Researcher: Which surface of this bacterial polyketide cyclase / dehydrase and lipid transport protein does the minibinder cover?
Target: MTDIVTVTENGRYRLHLERRLHHNCDEVWRVLRRLHPECVGTGMACRARPPNLLEYACGEIVLRWDITSDGHSRSVLRFSHCCPSRQDGIEEMGWWLTELDVLGELLDGVNVTDFRRRAEDMIDRCRRAFE
Starting binder: MSLEDKVEEKVERLKEEIRSALKNFNERMDVDIERIDENTVIVIVDVPFTSEDGLDFRLQYEVKVR

Predicted structure:
Amino acid sequence: MTDIVTVTENGRYRLHLERRLHHNCDEVWRVLRRLHPECVGTGMACRARPPNLLEYACGEIVLRWDITSDGHSRSVLRFSHCCPSRQDGIEEMGWWLTELDVLGELLDGVNVTDFRRRAEDMIDRCRRAFE
Amino acid sequence: MSLEDKVEEKVERLKEEIRSALKNFNERMDVDIERIDENTVIVIVDVPFTSEDGLDFRLQYEVKVR
């Protein structure tokens, strides 16, 4: 299981983040949809195939979650995101790493506080990793 | 030898040349080449990375070659 950041020749980032969860697809889907409700009128096209696929797209920006079964009461969550620029890619990486940490905590029944502070800290970690 | 076989052979030689150059720079770097159409390949340079505070990920560089 590997988190991947891809840099293309025109400086765009793609993120692929992966988490193995001790929850089945339906449980993960319910928390995912709570964090990212289907929004009509947001300007982003939404495609959902419960409990396995949620995708938001607007132009070159794509956010996609894939949830597949990994046995009884287990699943693999894959997150994909296209980042329009290198600077946005680092911030998006930190933000989405935090989002996935929070998703896991909500699945486990943990209270989540200070999301923005955690996201800012993770963004700082990502910036230092890239120098 | 068929045309397809000759092309495949040249791609494998190119991979080896890139791997050799990358190993002189960083031994952990690896390369893959994917053909996306008749005239275009994507060269992917793959670098495993661990930050000082334990953040693990792979960094990939993609280059289209026509």

Modeller: It covers the target's N-terminal strand and neighboring C-terminal helix. The binder's third strand pairs with target D3 to E9, while its side chains reach toward R125 to F130. All structures and binding outcomes here are computed, not measured.

Researcher: What do the binder edits F49H and D56A do?

Modeller: Predicted binding is reduced, and no reliable pose emerges. F49 rests on target A129, while D56 only grazes target D3. Polar histidine may suit that nonpolar contact less well.

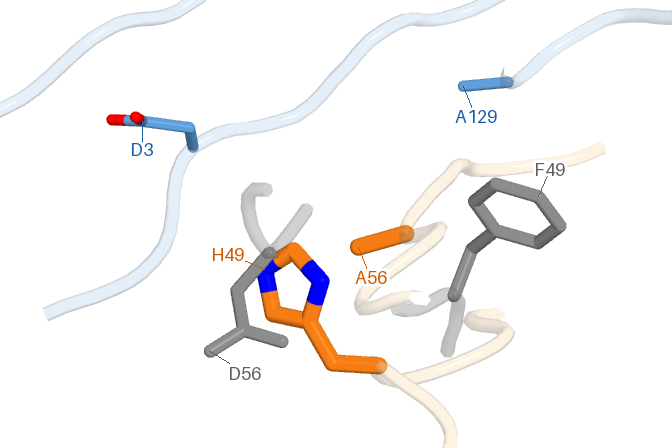
F49H and D56A, overlaid on the earlier pose near target D3 and A129, with old side chains gray, new ones orange and target residues blue. Each close-up shows one of several predicted models, with close polar atoms joined by dashes; a bond that most other predictions lack is treated as absent in the text.

Researcher: And F57R with V63K?

Modeller: This candidate is a poorer predicted binder, with uncertain placement. Binder F57 nestles against target D3, M93, A129 and F130, a largely hydrophobic patch that probably disfavors a charge. Binder V63 hardly reaches target E9.

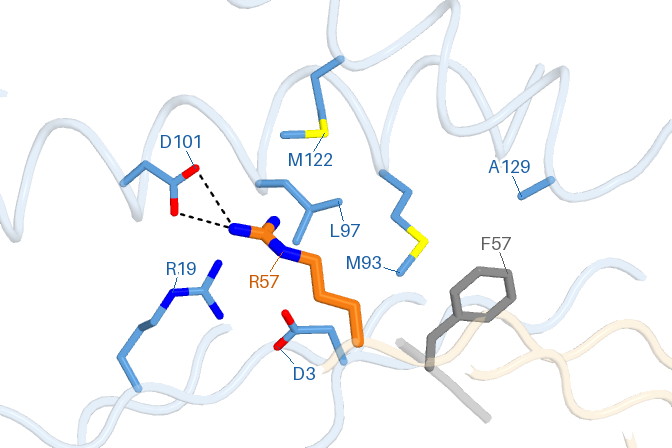
F57R near target D3, M93 and A129.

Researcher: What about D53K and E62T?

Modeller: The pair is predicted to be deleterious, leaving the pose unresolved. Binder D53 forms salt bridges with target R125 and R128, and binder E62 with target R14. Neither replacement can supply that negative charge.

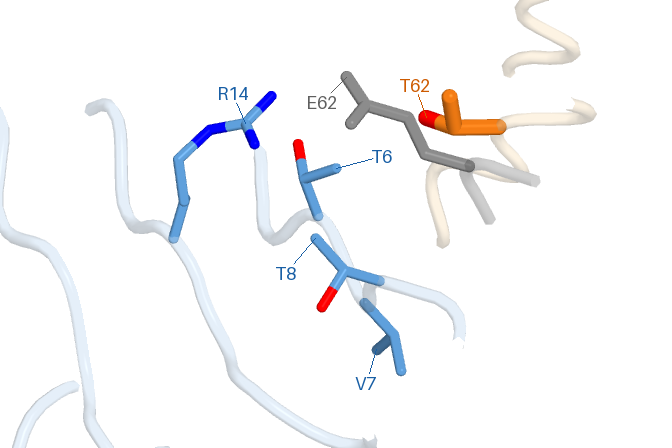
E62T, overlaid on the earlier pose near target T6 and R14.

Researcher: D53S with R58A?

Modeller: Predicted affinity is lower, without a dependable pose. Serine cannot form D53's salt bridges, and alanine probably cannot reach target T2 as R58 does. Either could matter.

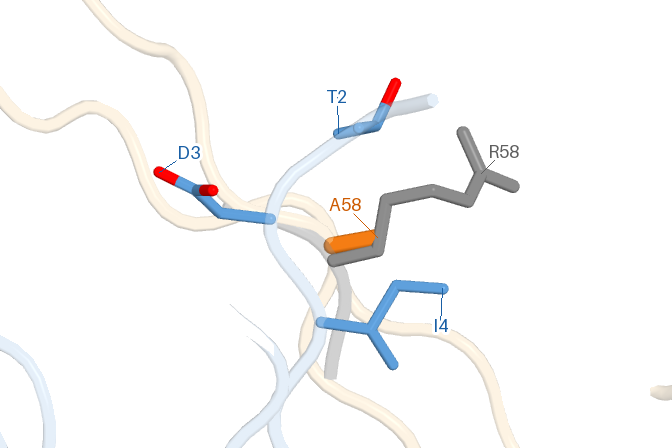
R58A beside target T2, D3 and I4.

Researcher: How about L55F, L59Y and Q60M?

Modeller: Together they are computed to be unfavorable, and the placement is uncertain. In the template, our best design so far, L55 touches target R125 and C126, L59 touches target V5 and F130, and Q60 hydrogen-bonds to target T6. Crowding or losing that bond might be responsible.

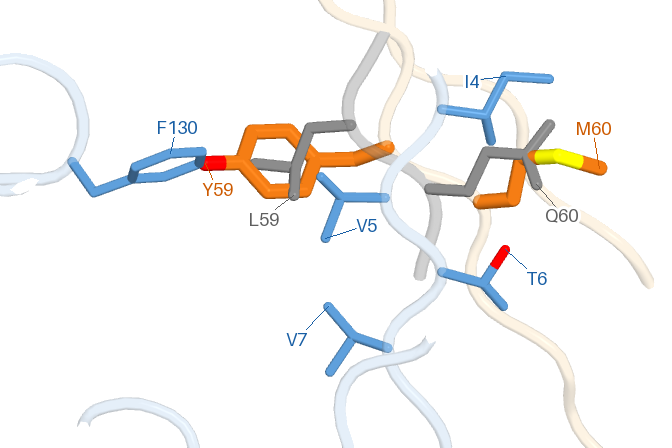
Q60M and L59Y near target V5, T6 and F130.

Researcher: What happens with A21S and K64D?

Modeller: Predicted binding is greatly improved, and this becomes the template. Binder S21, in the first helix, now brushes target F130, while position 64 still skims target E9. Binder V63 gains packing on E9, and binder E62 loses it on target T6. These small shifts do not explain the gain.

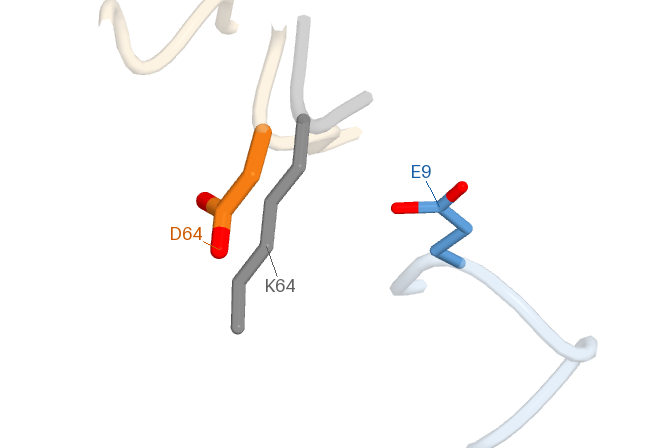
K64D beside target E9.

Researcher: Then R58F and L59D?

Modeller: This is a far poorer predicted binder, with no trustworthy pose. Aspartate puts a charge where leucine meets hydrophobic target V5 and F130, which could unsettle the adjacent backbone pairing of position 58 with target D3 and V5.

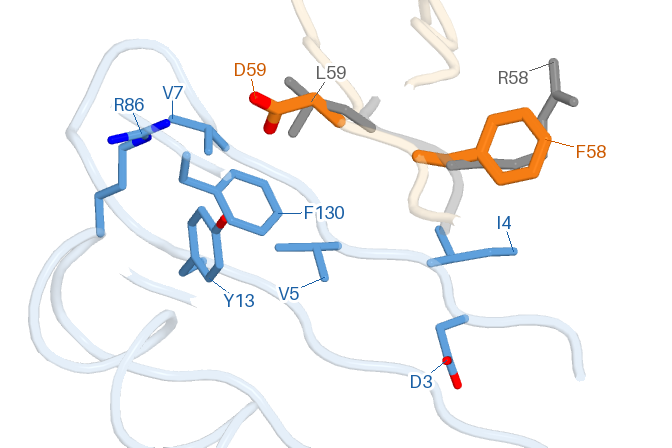
R58F and L59D near target D3, V5 and F130.

Researcher: L22W, R58S and Q60T?

Modeller: Predicted affinity is lower. Binder W22 settles against target R86 and F130, where the loop's leucine made little contact, and the strands stay paired. However, T60 loses glutamine's packing on target I4 and hydrogen bond to T6. Binder L59 also leaves F130, and binder D64 approaches the like-charged target E9. These costs may outweigh the new packing.

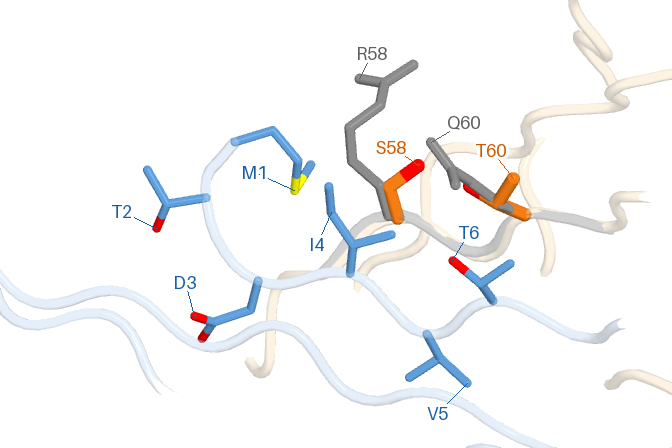
Q60T and R58S along target D3 to T6.

Researcher: How do R58Q and L59K fare?

Modeller: They are computed to be strongly unfavorable. Q58 keeps the backbone bonds and touches target T2, but K59 trades target V5 for V7, remaining against F130. Binder L55 loses target C126. A charge in this hydrophobic spot is the likely problem.

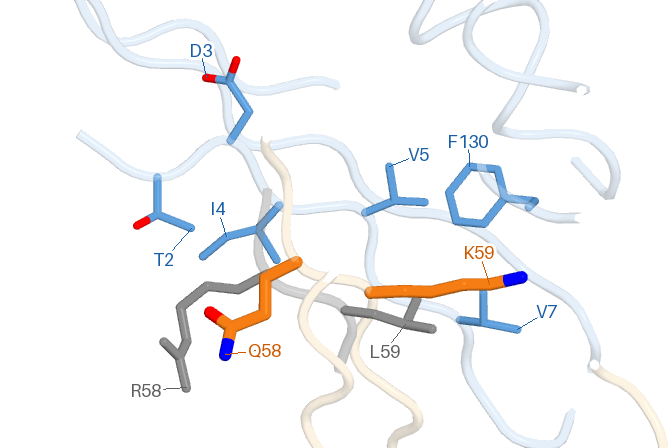
R58Q and L59K near target T2, V5, V7 and F130.

Researcher: And I18V with R58K?

Modeller: Predicted binding is reduced, for reasons the contacts do not reveal. Helix position 18 has no lasting target contact either way, and K58 preserves the backbone bonds to target D3 and V5.

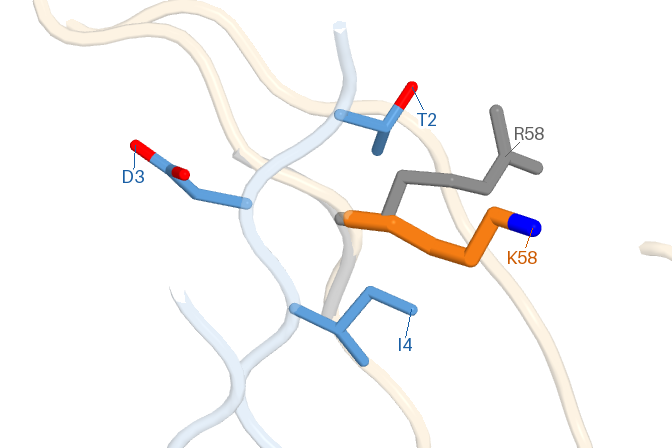
R58K beside target T2, D3 and I4.

Researcher: What of S21N and S51K?

Modeller: The combination is predicted to be deleterious. N21 grazes target R86, F130 and E131, while K51 gives up serine's faint contact with target A129. Binder K23 gains a backbone bond to E131 and F49 reaches F130, but D53 stops packing on target R125. No clear cause stands out.

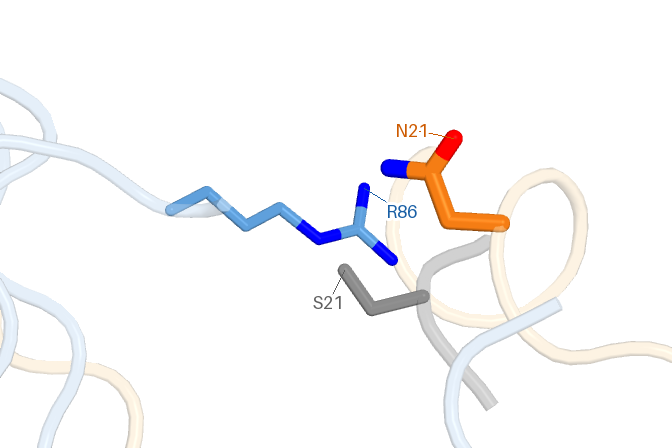
S21N near target R86.

Researcher: S21G and E62K?

Modeller: Predicted affinity is lower. G21 loses the light touch on target F130. K62 keeps the backbone pairing and rests on target T6, but the salt bridge to target R14 disappears, a plausible cost of reversing the charge.

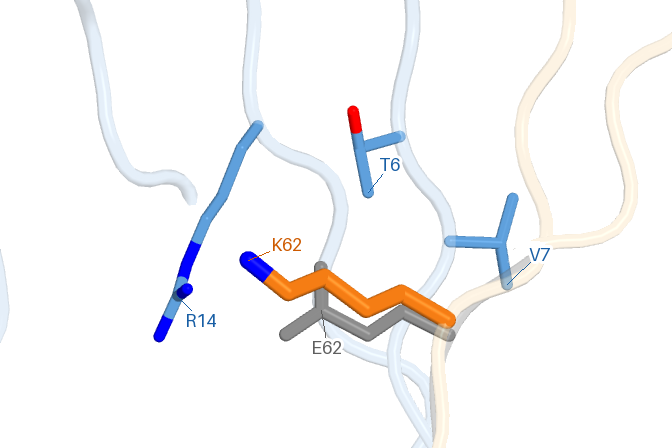
E62K near target T6, V7 and R14.

Researcher: What do K23R and L59F do?

Modeller: Predicted binding is improved, making this the template. F59 retains target V5 and F130 and adds V7 and Y13, while loop residue R23 forms a backbone bond with target A129. Binder R58 gains packing on target I4, and D64 a hydrogen bond to target E9. Fuller hydrophobic packing may help offset the loss of binder D53's salt bridge to R125 and E62's backbone bond to E9.

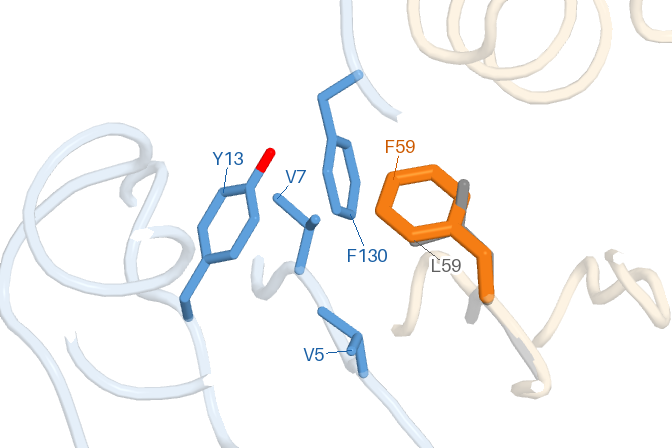
L59F among target V5, V7, Y13 and F130.

Researcher: And F49W with D56Q?

Modeller: Predicted affinity is much lower, and the binder shifts. W49 still meets target A129, but Q56 now pairs with target D3 and V5, as R58 does in the template, suggesting a slipped strand. Binder D53 regains its salt bridge to target R125 but loses the backbone bond there and the bridge to R128.

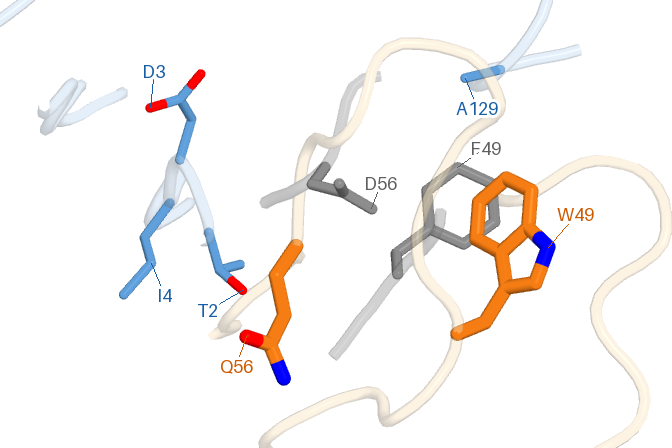
D56Q and F49W near target D3 and A129, with the old binder overlaid on the new pose.

Researcher: How about L55I and Q60R?

Modeller: The pair is predicted to be neutral, so the template stays. I55 extends leucine's contact with target C126 to M122 and R125. R60 keeps the packing and backbone pairing but drops the hydrogen bond to target T6, and binder F57 loses target A129. Gains and losses may cancel.

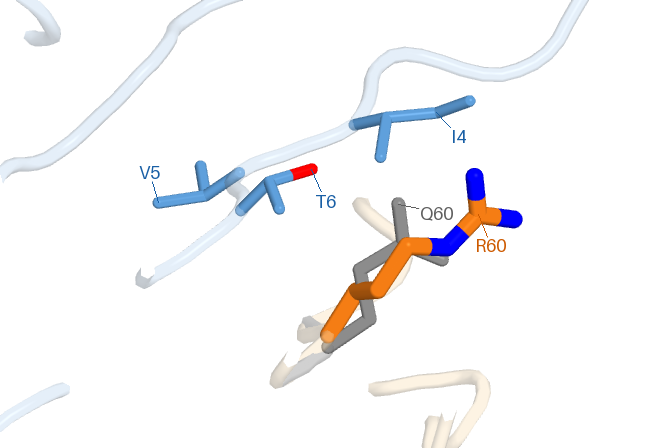
Q60R beside target I4, V5 and T6.

Researcher: What about L14A, E17F and D56K?

Modeller: This candidate is a better predicted binder and becomes the template. F17 brings the binder's helix onto target V7, where glutamate made no lasting contact, plausibly extending the hydrophobic interface. A14 stays clear of the target, and K56 only skims target D3. Binder K10 and D53 gain salt bridges to target E9 and R125, and S21 a backbone bond to target E131, though D53's packing on R125 and D64's bond to E9 go. No single edit can be credited.

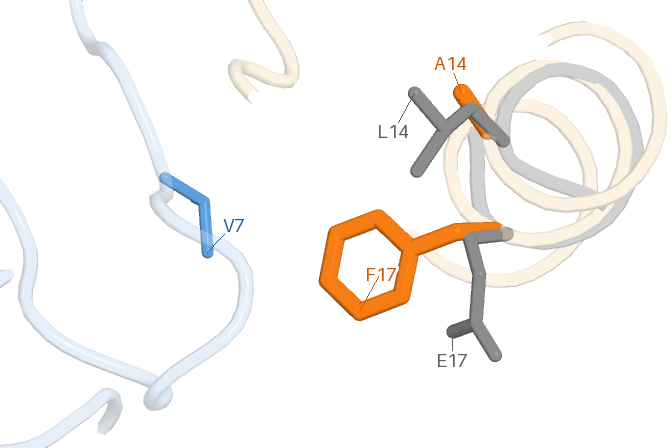
E17F and L14A near target V7.

Researcher: Which design is best overall?

Modeller: The one carrying L14A, E17F, A21S, K23R, D56K, L59F and K64D. It is a far better predicted binder than the start, with a confidently modelled interface.
Final binder: MSLEDKVEEKVERAKEFIRSSLRNFNERMDVDIERIDENTVIVIVDVPFTSEDGLKFRFQYEVDVR

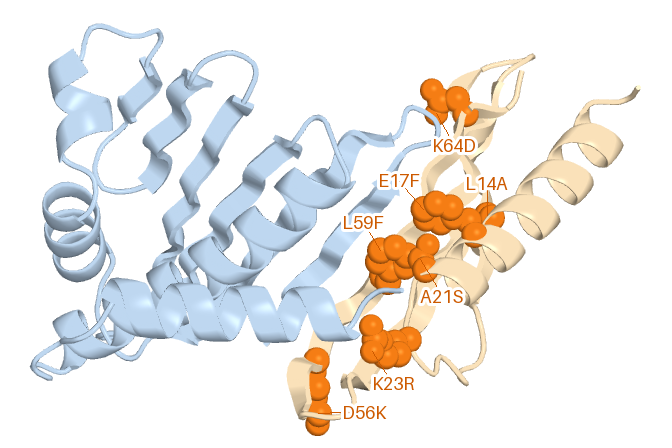
The final complex, target pale blue and binder pale orange, with side chains that differ from the start as orange spheres.

Researcher: So what does this target want?

Modeller: The predictions favor a binder strand whose positions 58, 60 and 62 pair with target D3 to E9. Beside it, they favor phenylalanines at binder 17, 49, 57 and 59 and an aliphatic residue at 55, covering target V5, V7, M93, C126, A129 and F130. Acidic binder residues at 53 and 62 suit target R125, R128 and R14, while binder S21 and R23 hold the target's C-terminal backbone.

They disfavor charges at binder 57 or 59, removing those acids, and shifting the strand pairing. Every candidate replacing binder R58 is also a poorer predicted binder, but since edits always come in groups, these individual preferences remain inferences.